# Tuning a minibinder along the edge of a fungal protein's sheet

The starting design is a 73-residue minibinder that lays a strand alongside a strand of its target, a La domain-containing protein from Colletotrichum (possibly just one domain of it).

Target sequence: MSSPSQRAHLVMRVRGEDSATESRIDNIPYPEFRTRALSKRMNALAGEIPGDMISLYRFWSHFLARHFDLEMFEEFRACAVADATGATVNITGLENLIAYYEAVIQGDKEILLDNIEFLYKEAKKLATKAQIS

Starting design: MRELTPEERERILDAIEAAEEEAERRGVEFGGPPVPLDDEDDDSLPLPGWVLGTAEDAEAVFEAARERYRRRR

The two are predicted to dock like this:
Amino acid sequence: MSSPSQRAHLVMRVRGEDSATESRIDNIPYPEFRTRALSKRMNALAGEIPGDMISLYRFWSHFLARHFDLEMFEEFRACAVADATGATVNITGLENLIAYYEAVIQGDKEILLDNIEFLYKEAKKLATKAQIS
Amino acid sequence: MRELTPEERERILDAIEAAEEEAERRGVEFGGPPVPLDDEDDDSLPLPGWVLGTAEDAEAVFEAARERYRRRR
């Protein structure tokens, strides 16, 4: 029996994939859903963001505010920035990242990102640039 | 898009309290915004989006919420 971390025992409530379960909500492990969402992101049409990826961005923004994990945050930020600065811009991820920063900065919780004010200002600048183009 | 009445909000909060009680018994945690509702099912309970626990834990926690919600009708 492996020694599980608390992150290894994380499930997400998400909409089912097939027509028989599309109106149902499934409980699936985070690693499985993460893989599913990122695969759909990779295969998405230019400028579109799949529903699963919207769900993953929403999850990241809320979960990390209570249970900060640097590796998960770095992936969240990397995806959000890439979506906002690619050839076909989508700022959904960046909007969630900004919401996360605002929740952490405004909350009473201990801030675990030393440079969060810089990262927040950076994200705001990127969002402005993306909307101007 | 649809706003909740104060009564609907209170019933949902009470159901979430039941989930919190079950989560405490199991030593697990849940959170996050509810999964978006596509249809207009009047009896849908908007439940939180993640559980720090197993799928079995998630099933038990949210069944506690659904049972409380049904009883407070």

The binder's second strand pairs with the target through backbone hydrogen bonds to Val11 and Arg13, and the pairing extends to His9. From this strand, the binder's Trp50 and Leu52 reach a patch formed by the target's Leu10, Phe59, Phe63, Arg66 and His67. The binder's first strand lies against the target helix bearing Arg58 and His62, while its second helix covers the target's Arg13 and Asn27.

All structures here, and all verdicts on whether binding rises, falls or holds, come from computation rather than measurement. Each trial mutates the parent sequence, meaning the best design up to that point.

## Around the paired strands

Trial 1 makes A55E in the binder's second helix, where Ala55 grazes the target's Val11 and Asn27. Predicted affinity after the mutation is reduced. The glutamate reaches the target's Pro29 but also comes near its Glu32, and repulsion between the two acids may contribute. The parent sequence stays.

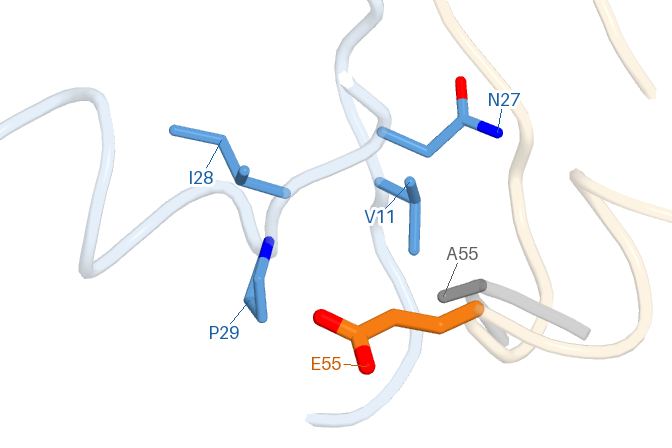
A55E, with the old side chain in gray, the new one in orange and the target's Val11, Asn27, Ile28 and Pro29 in blue. The close-ups each come from a single predicted structure, whose polar contacts are dashed; the description keeps to bonds found in a majority of the models.

Trial 2 combines E29T and L52D. The binder's Glu29 forms a salt bridge with the target's Arg66 and a hydrogen bond with His67, while Leu52 rests against the target's Leu10, Phe63 and His67. With both mutations included, the binder is expected to fall far short of the parent sequence. Thr29 loses the salt bridge and only brushes His67, and Asp52 makes little contact. Either loss could matter, and neither mutation is kept.

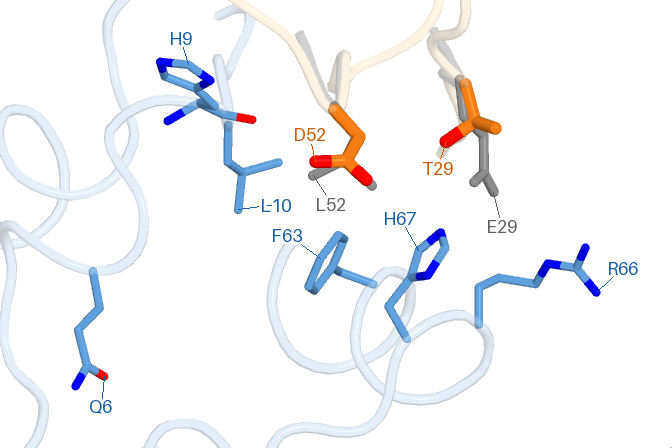
L52D and E29T, with the target's Leu10, Phe63, Arg66 and His67.

Trial 3 tries L52S alone, replacing the leucine that meets the target's Leu10, Phe63 and His67. For this variant, modelled binding weakens. Serine only skims the target's Met1, His9 and Leu10, although the binder's Gly53 gains a backbone hydrogen bond to Leu10. A small polar side chain probably leaves the hydrophobic patch poorly covered, and Leu52 stays.

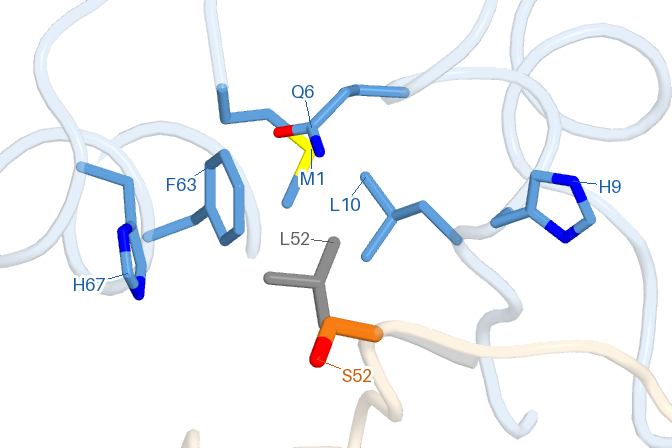
L52S, with the target's Met1, His9, Leu10, Phe63 and His67.

Trial 4 pairs V51W with G53H. The binder's Val51 touches the target's Val11 and bonds to its backbone, and Gly53 bonds to the backbone of the target's His9. Predicted affinity drops sharply, and the pair is rejected. No reliable bound arrangement emerges, so there are no new contacts to read. The larger side chains may crowd the strand pairing, but their effects cannot be separated.

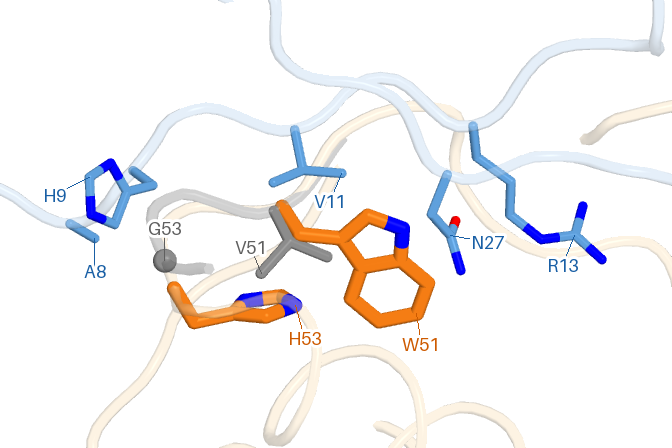
V51W and G53H, with the target's Ala8, His9, Val11, Arg13 and Asn27.

## Along the binder's second strand

Trial 5 brings together P48M and L52Q. The binder's Pro48 makes a backbone hydrogen bond to the target's Arg13, and Leu52 covers the patch around Leu10 and Phe63. With these included, the binder is predicted to track the parent sequence closely, so the parent stays. Met48 settles against the target's Ser55 and Phe59, while Gln52 touches its surroundings only lightly. A gain at one position may offset a loss at the other, or glutamine may simply be tolerated.

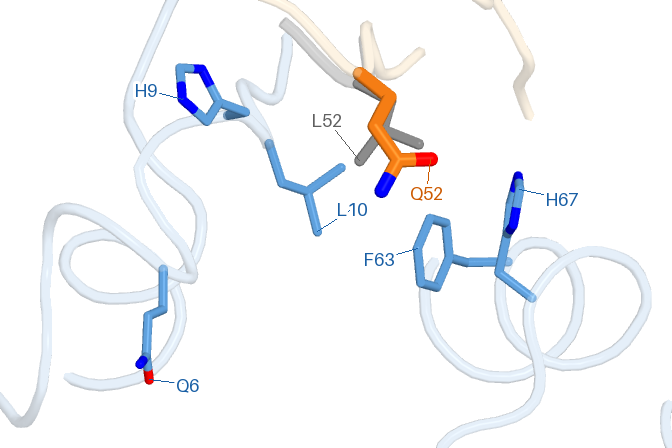
L52Q, with the target's His9, Leu10, Phe63 and His67.

Trial 6 makes L47D. The binder's Leu47 leans on the target's Arg13 and hydrogen-bonds to it through the backbone. For the L47D variant, computed binding strength holds about level. Asp47 forms a salt bridge with the target's Arg58, but the binder's Pro33 loses touch with Arg58 and His62, and Val35 leaves Arg13. The gains and losses seem to cancel, and the mutation is not adopted.

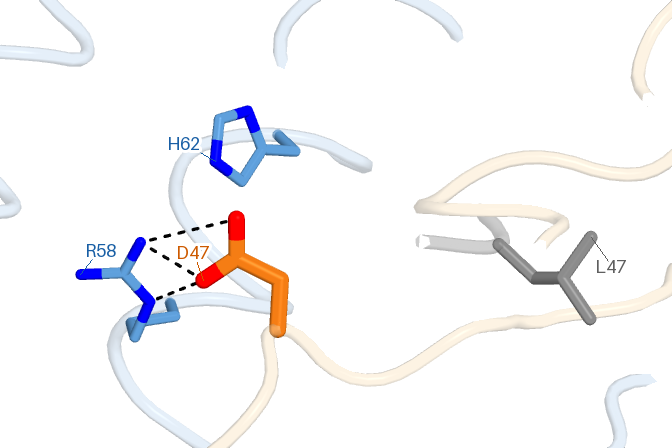
L47D, with the old binder laid onto the new pose beside the target's Arg58 and His62.

Trial 7 tests L52D by itself, again removing the leucine from the target's Leu10, Phe63 and His67. Predicted affinity goes down, and the parent stays. The aspartate just grazes the target's His9, and the binder shifts position. A short, charged side chain is probably a poor match for this patch. The drop is smaller than in trial 2, suggesting that E29T adds to the cost there.

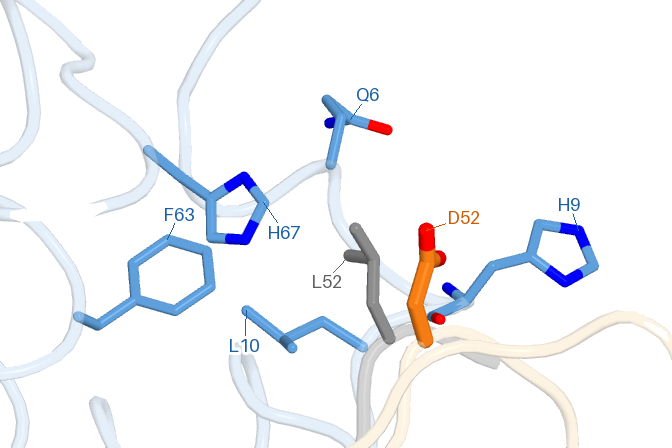
L52D, with the target's His9, Leu10, Phe63 and His67.

Trial 8 makes P48E, replacing the proline whose backbone bonds to the target's Arg13. With glutamate here, the binder is expected to outbind the parent sequence. Glu48 forms a salt bridge with the target's Arg58 and a hydrogen bond with Ser55. The binder's loop also readjusts, with Leu45 meeting the target's Arg13 as Val35 and Pro36 lose contacts. Glutamate likely has both the reach and the charge to suit this polar site. P48E joins the parent sequence.

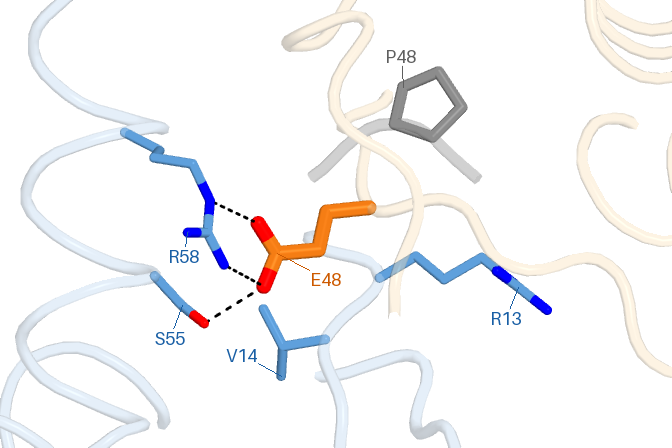
P48E, with the old binder laid onto the new pose beside the target's Arg13, Val14, Ser55 and Arg58.

## The second helix and the neighboring strands

Trial 9 combines L47V and E59Y. The binder's Leu47 makes a backbone hydrogen bond to the target's Arg13, and Glu59 hydrogen-bonds to the target's Asn27. For this variant, modelled binding strength shrinks. Val47 keeps the backbone bond, whereas Tyr59 hardly reaches Asn27. That lost hydrogen bond is a plausible cause, though the valine could contribute too. Neither is carried forward.

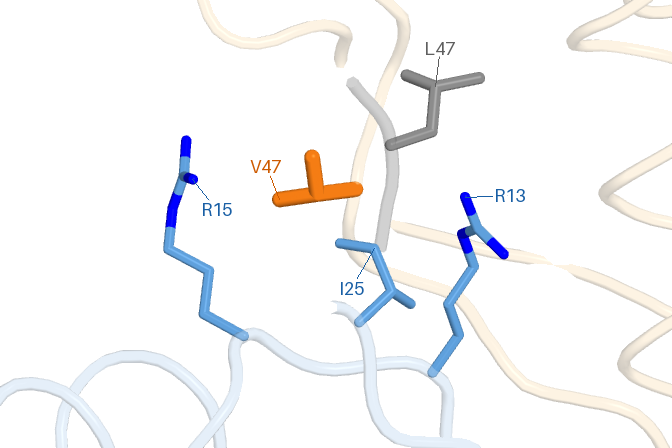
L47V, with the target's Arg13, Arg15 and Ile25.

Trial 10 returns to A55E, now alongside Glu48, with the binder's Ala55 lightly touching the target's Val11. Predicted affinity is essentially unchanged, and alanine stays. As in trial 1, the glutamate lies against the target's Pro29 and near Glu32, while this time the binder's Pro34 also meets the target's His62. Any repulsion is apparently modest enough for its cost to depend on the rest of the design.

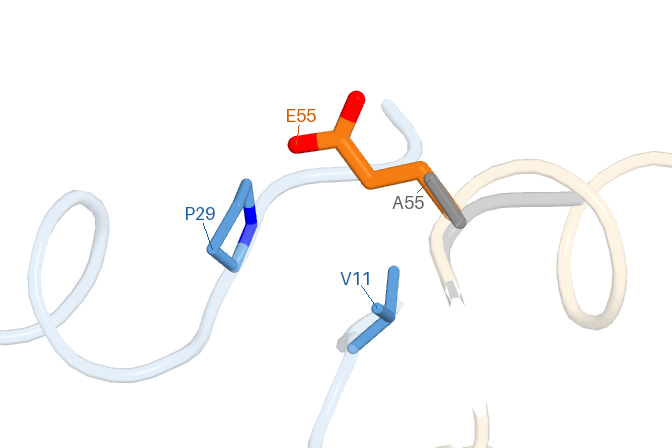
A55E, with the target's Val11 and Pro29.

Trial 11 places F30L and P33E in the binder's first strand. Phe30 bonds through its backbone to the target's Arg66, and Pro33 sits against the target's Arg58 and His62. With both included, the binder is predicted to bind more tightly than the parent sequence. Leu30 keeps the backbone bond, and Glu33 stays against His62. Elsewhere, the binder's Met1 and Pro36 engage the target's Arg15, and Glu48 meets the target's Val14. Added negative charge may suit this arginine-rich surface, but Glu33 shows no salt bridge, and neither mutation can be credited alone. Both enter the parent sequence.

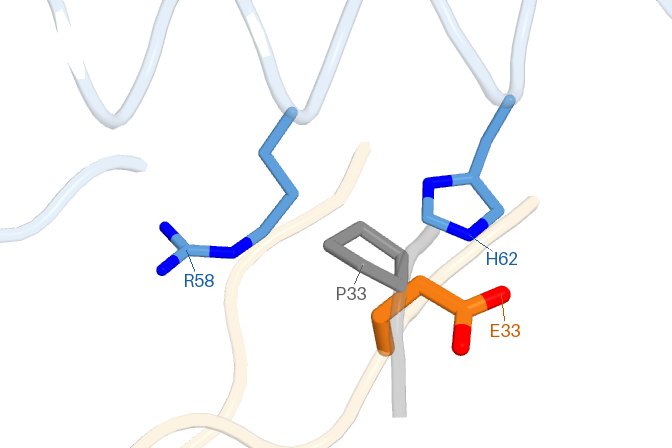
P33E, with the target's Arg58 and His62.

Trial 12 makes F62A in the second helix, where the binder's Phe62 lies against the target's Arg13. For the F62A variant, computed binding strength falls steeply. Alanine still touches Arg13, but the binder's Leu45 loses its backbone bond to that residue and Val35 leaves the target's Arg58. The aromatic ring probably gives the arginine a broad surface to rest on and may also support the binder's fold. Phe62 stays.

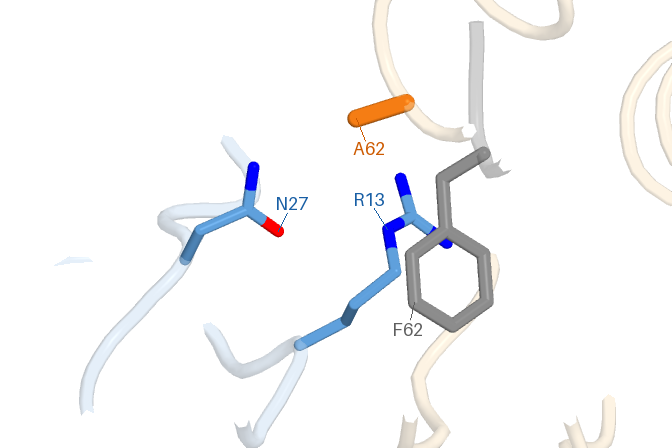
F62A, with the target's Arg13 and Asn27.

## The loop and strand facing the target's arginines

Trial 13 makes L45Y. The binder's Leu45, in the loop before the second strand, touches the target's Arg13 and bonds to it through the backbone. Predicted affinity is greatly reduced, and leucine stays. Tyrosine preserves both interactions, so the contacts do not explain the drop.

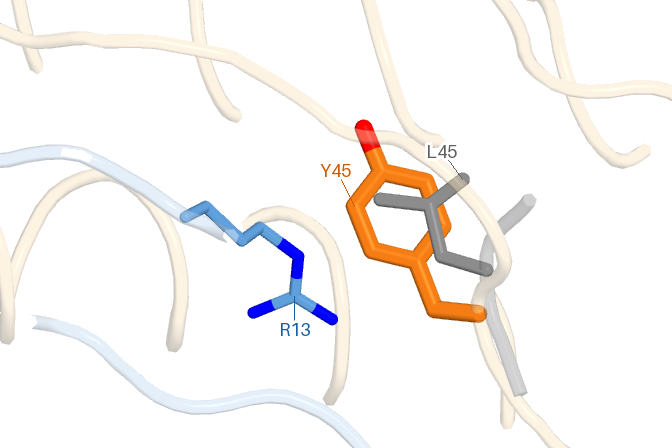
L45Y, with the target's Arg13.

Trial 14 makes D38H, replacing a binder loop residue that forms a salt bridge with the target's Arg24. With histidine included, the binder is expected to keep pace with the parent sequence, which stays. His38 rests against the target's Arg15 and hydrogen-bonds to it, apparently trading one arginine partner for another. The binder's Met1 leaves Arg15, as it does in the previous two trials, so that contact seems dispensable.

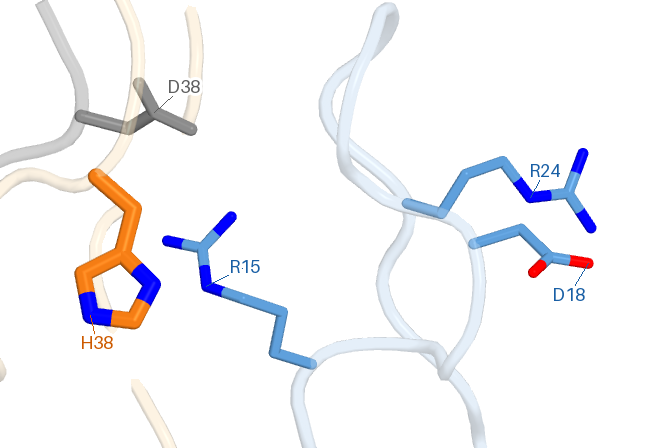
D38H, with the target's Arg15, Asp18 and Arg24.

Trial 15 combines P36R and L47R. The binder's Pro36 and Leu47 make backbone hydrogen bonds to the target's Arg15 and Arg13, respectively. For this variant, modelled binding is much weaker. Arg36 finds no lasting partner, while Arg47 lies against the target's Ile25 and close to its Arg15. Adding positive charge to face a positive surface is a likely problem, though the share of each mutation is unknown. Both are dropped.

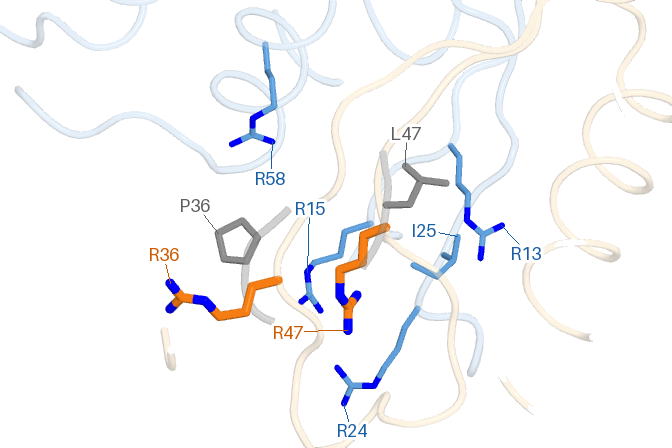
L47R and P36R, with the target's Arg13, Arg15, Arg24, Ile25 and Arg58.

Trial 16 makes E48Y. The binder's Glu48 touches the target's Val14, pairs with Arg58, and hydrogen-bonds to Ser55 and the backbone of Arg15. Predicted affinity is far lower, and glutamate stays. Tyr48 makes only glancing contacts with the target's Arg13, Val14, Arg15 and Arg58. A bulky, neutral ring apparently cannot replace the carboxylate's network of polar bonds.

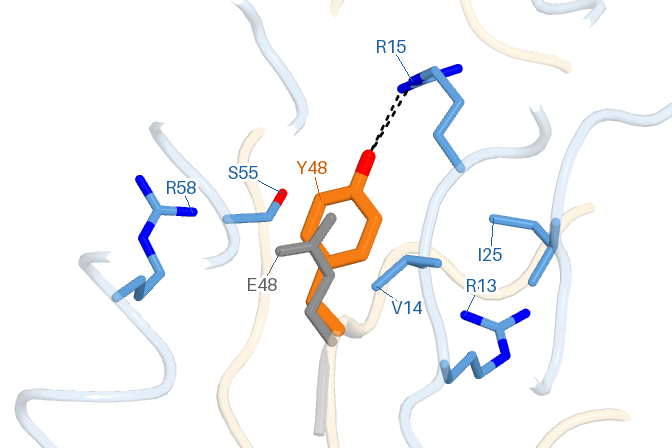
E48Y, with the target's Arg13, Val14, Arg15, Ser55 and Arg58.

Trial 17 pairs L47A with V51A. The binder's Leu47 and Val51 make backbone hydrogen bonds to the target's Arg13 and Val11, respectively. With both alanines included, the binder is expected to underperform the parent sequence by a wide margin, and they are not kept. Both bonds survive, although the binder's Glu48 loses its bond to the backbone of the target's Arg15. Alanine favors strands less than valine does and fills less space than either original residue, so the strand may be less well supported. The cause remains uncertain.

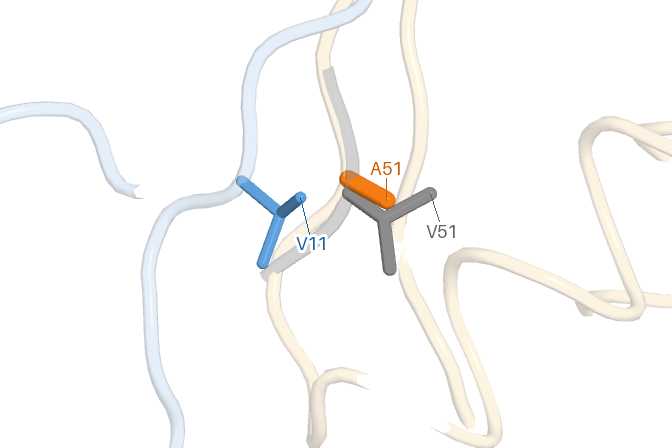
V51A, with the target's Val11.

## The whole interface

The best design overall comes from trial 11 and carries F30L, P33E and P48E. Its predicted binding is far better than that of the starting design, and its interface is modelled with confidence.

Final design: MRELTPEERERILDAIEAAEEEAERRGVELGGEPVPLDDEDDDSLPLEGWVLGTAEDAEAVFEAARERYRRRR

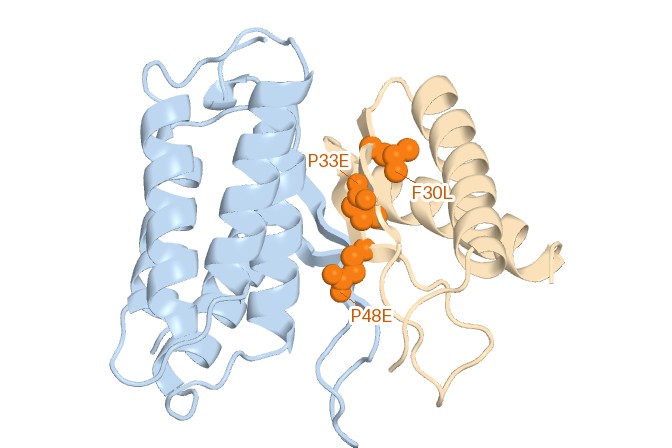
The final complex, with the target in pale blue, the binder in pale orange and the side chains that differ from the start as orange spheres.

## What this target wants

The predictions favor a binder strand that pairs with the target's His9 to Arg13 through Gly49, Val51 and Gly53. Beside it, the binder's Trp50 and Leu52 cover the patch around the target's Leu10 and Phe63. Position 52 does better with leucine than with serine or aspartate, while Trp50 is never varied.

The clearest preference is for glutamate at binder position 48, where it can reach the target's Ser55, Arg58 and Arg15 backbone. Around the target's Arg13, the predictions favor the large ring of Phe62 and leucine over tyrosine at position 45. Leu30 and Glu33 are favored as a pair. Glu29 and Glu59 look worth keeping for their polar bonds, though each is changed only alongside another mutation. Positions 38 and 47 have some freedom, accepting histidine and aspartate respectively, and glutamate at 55 brings no gain.

The combinations to avoid, by these predictions, are arginines at 36 and 47 facing the target's own arginines, bulky residues at 51 and 53, and alanines at 47 and 51, even where the backbone bonds appear intact.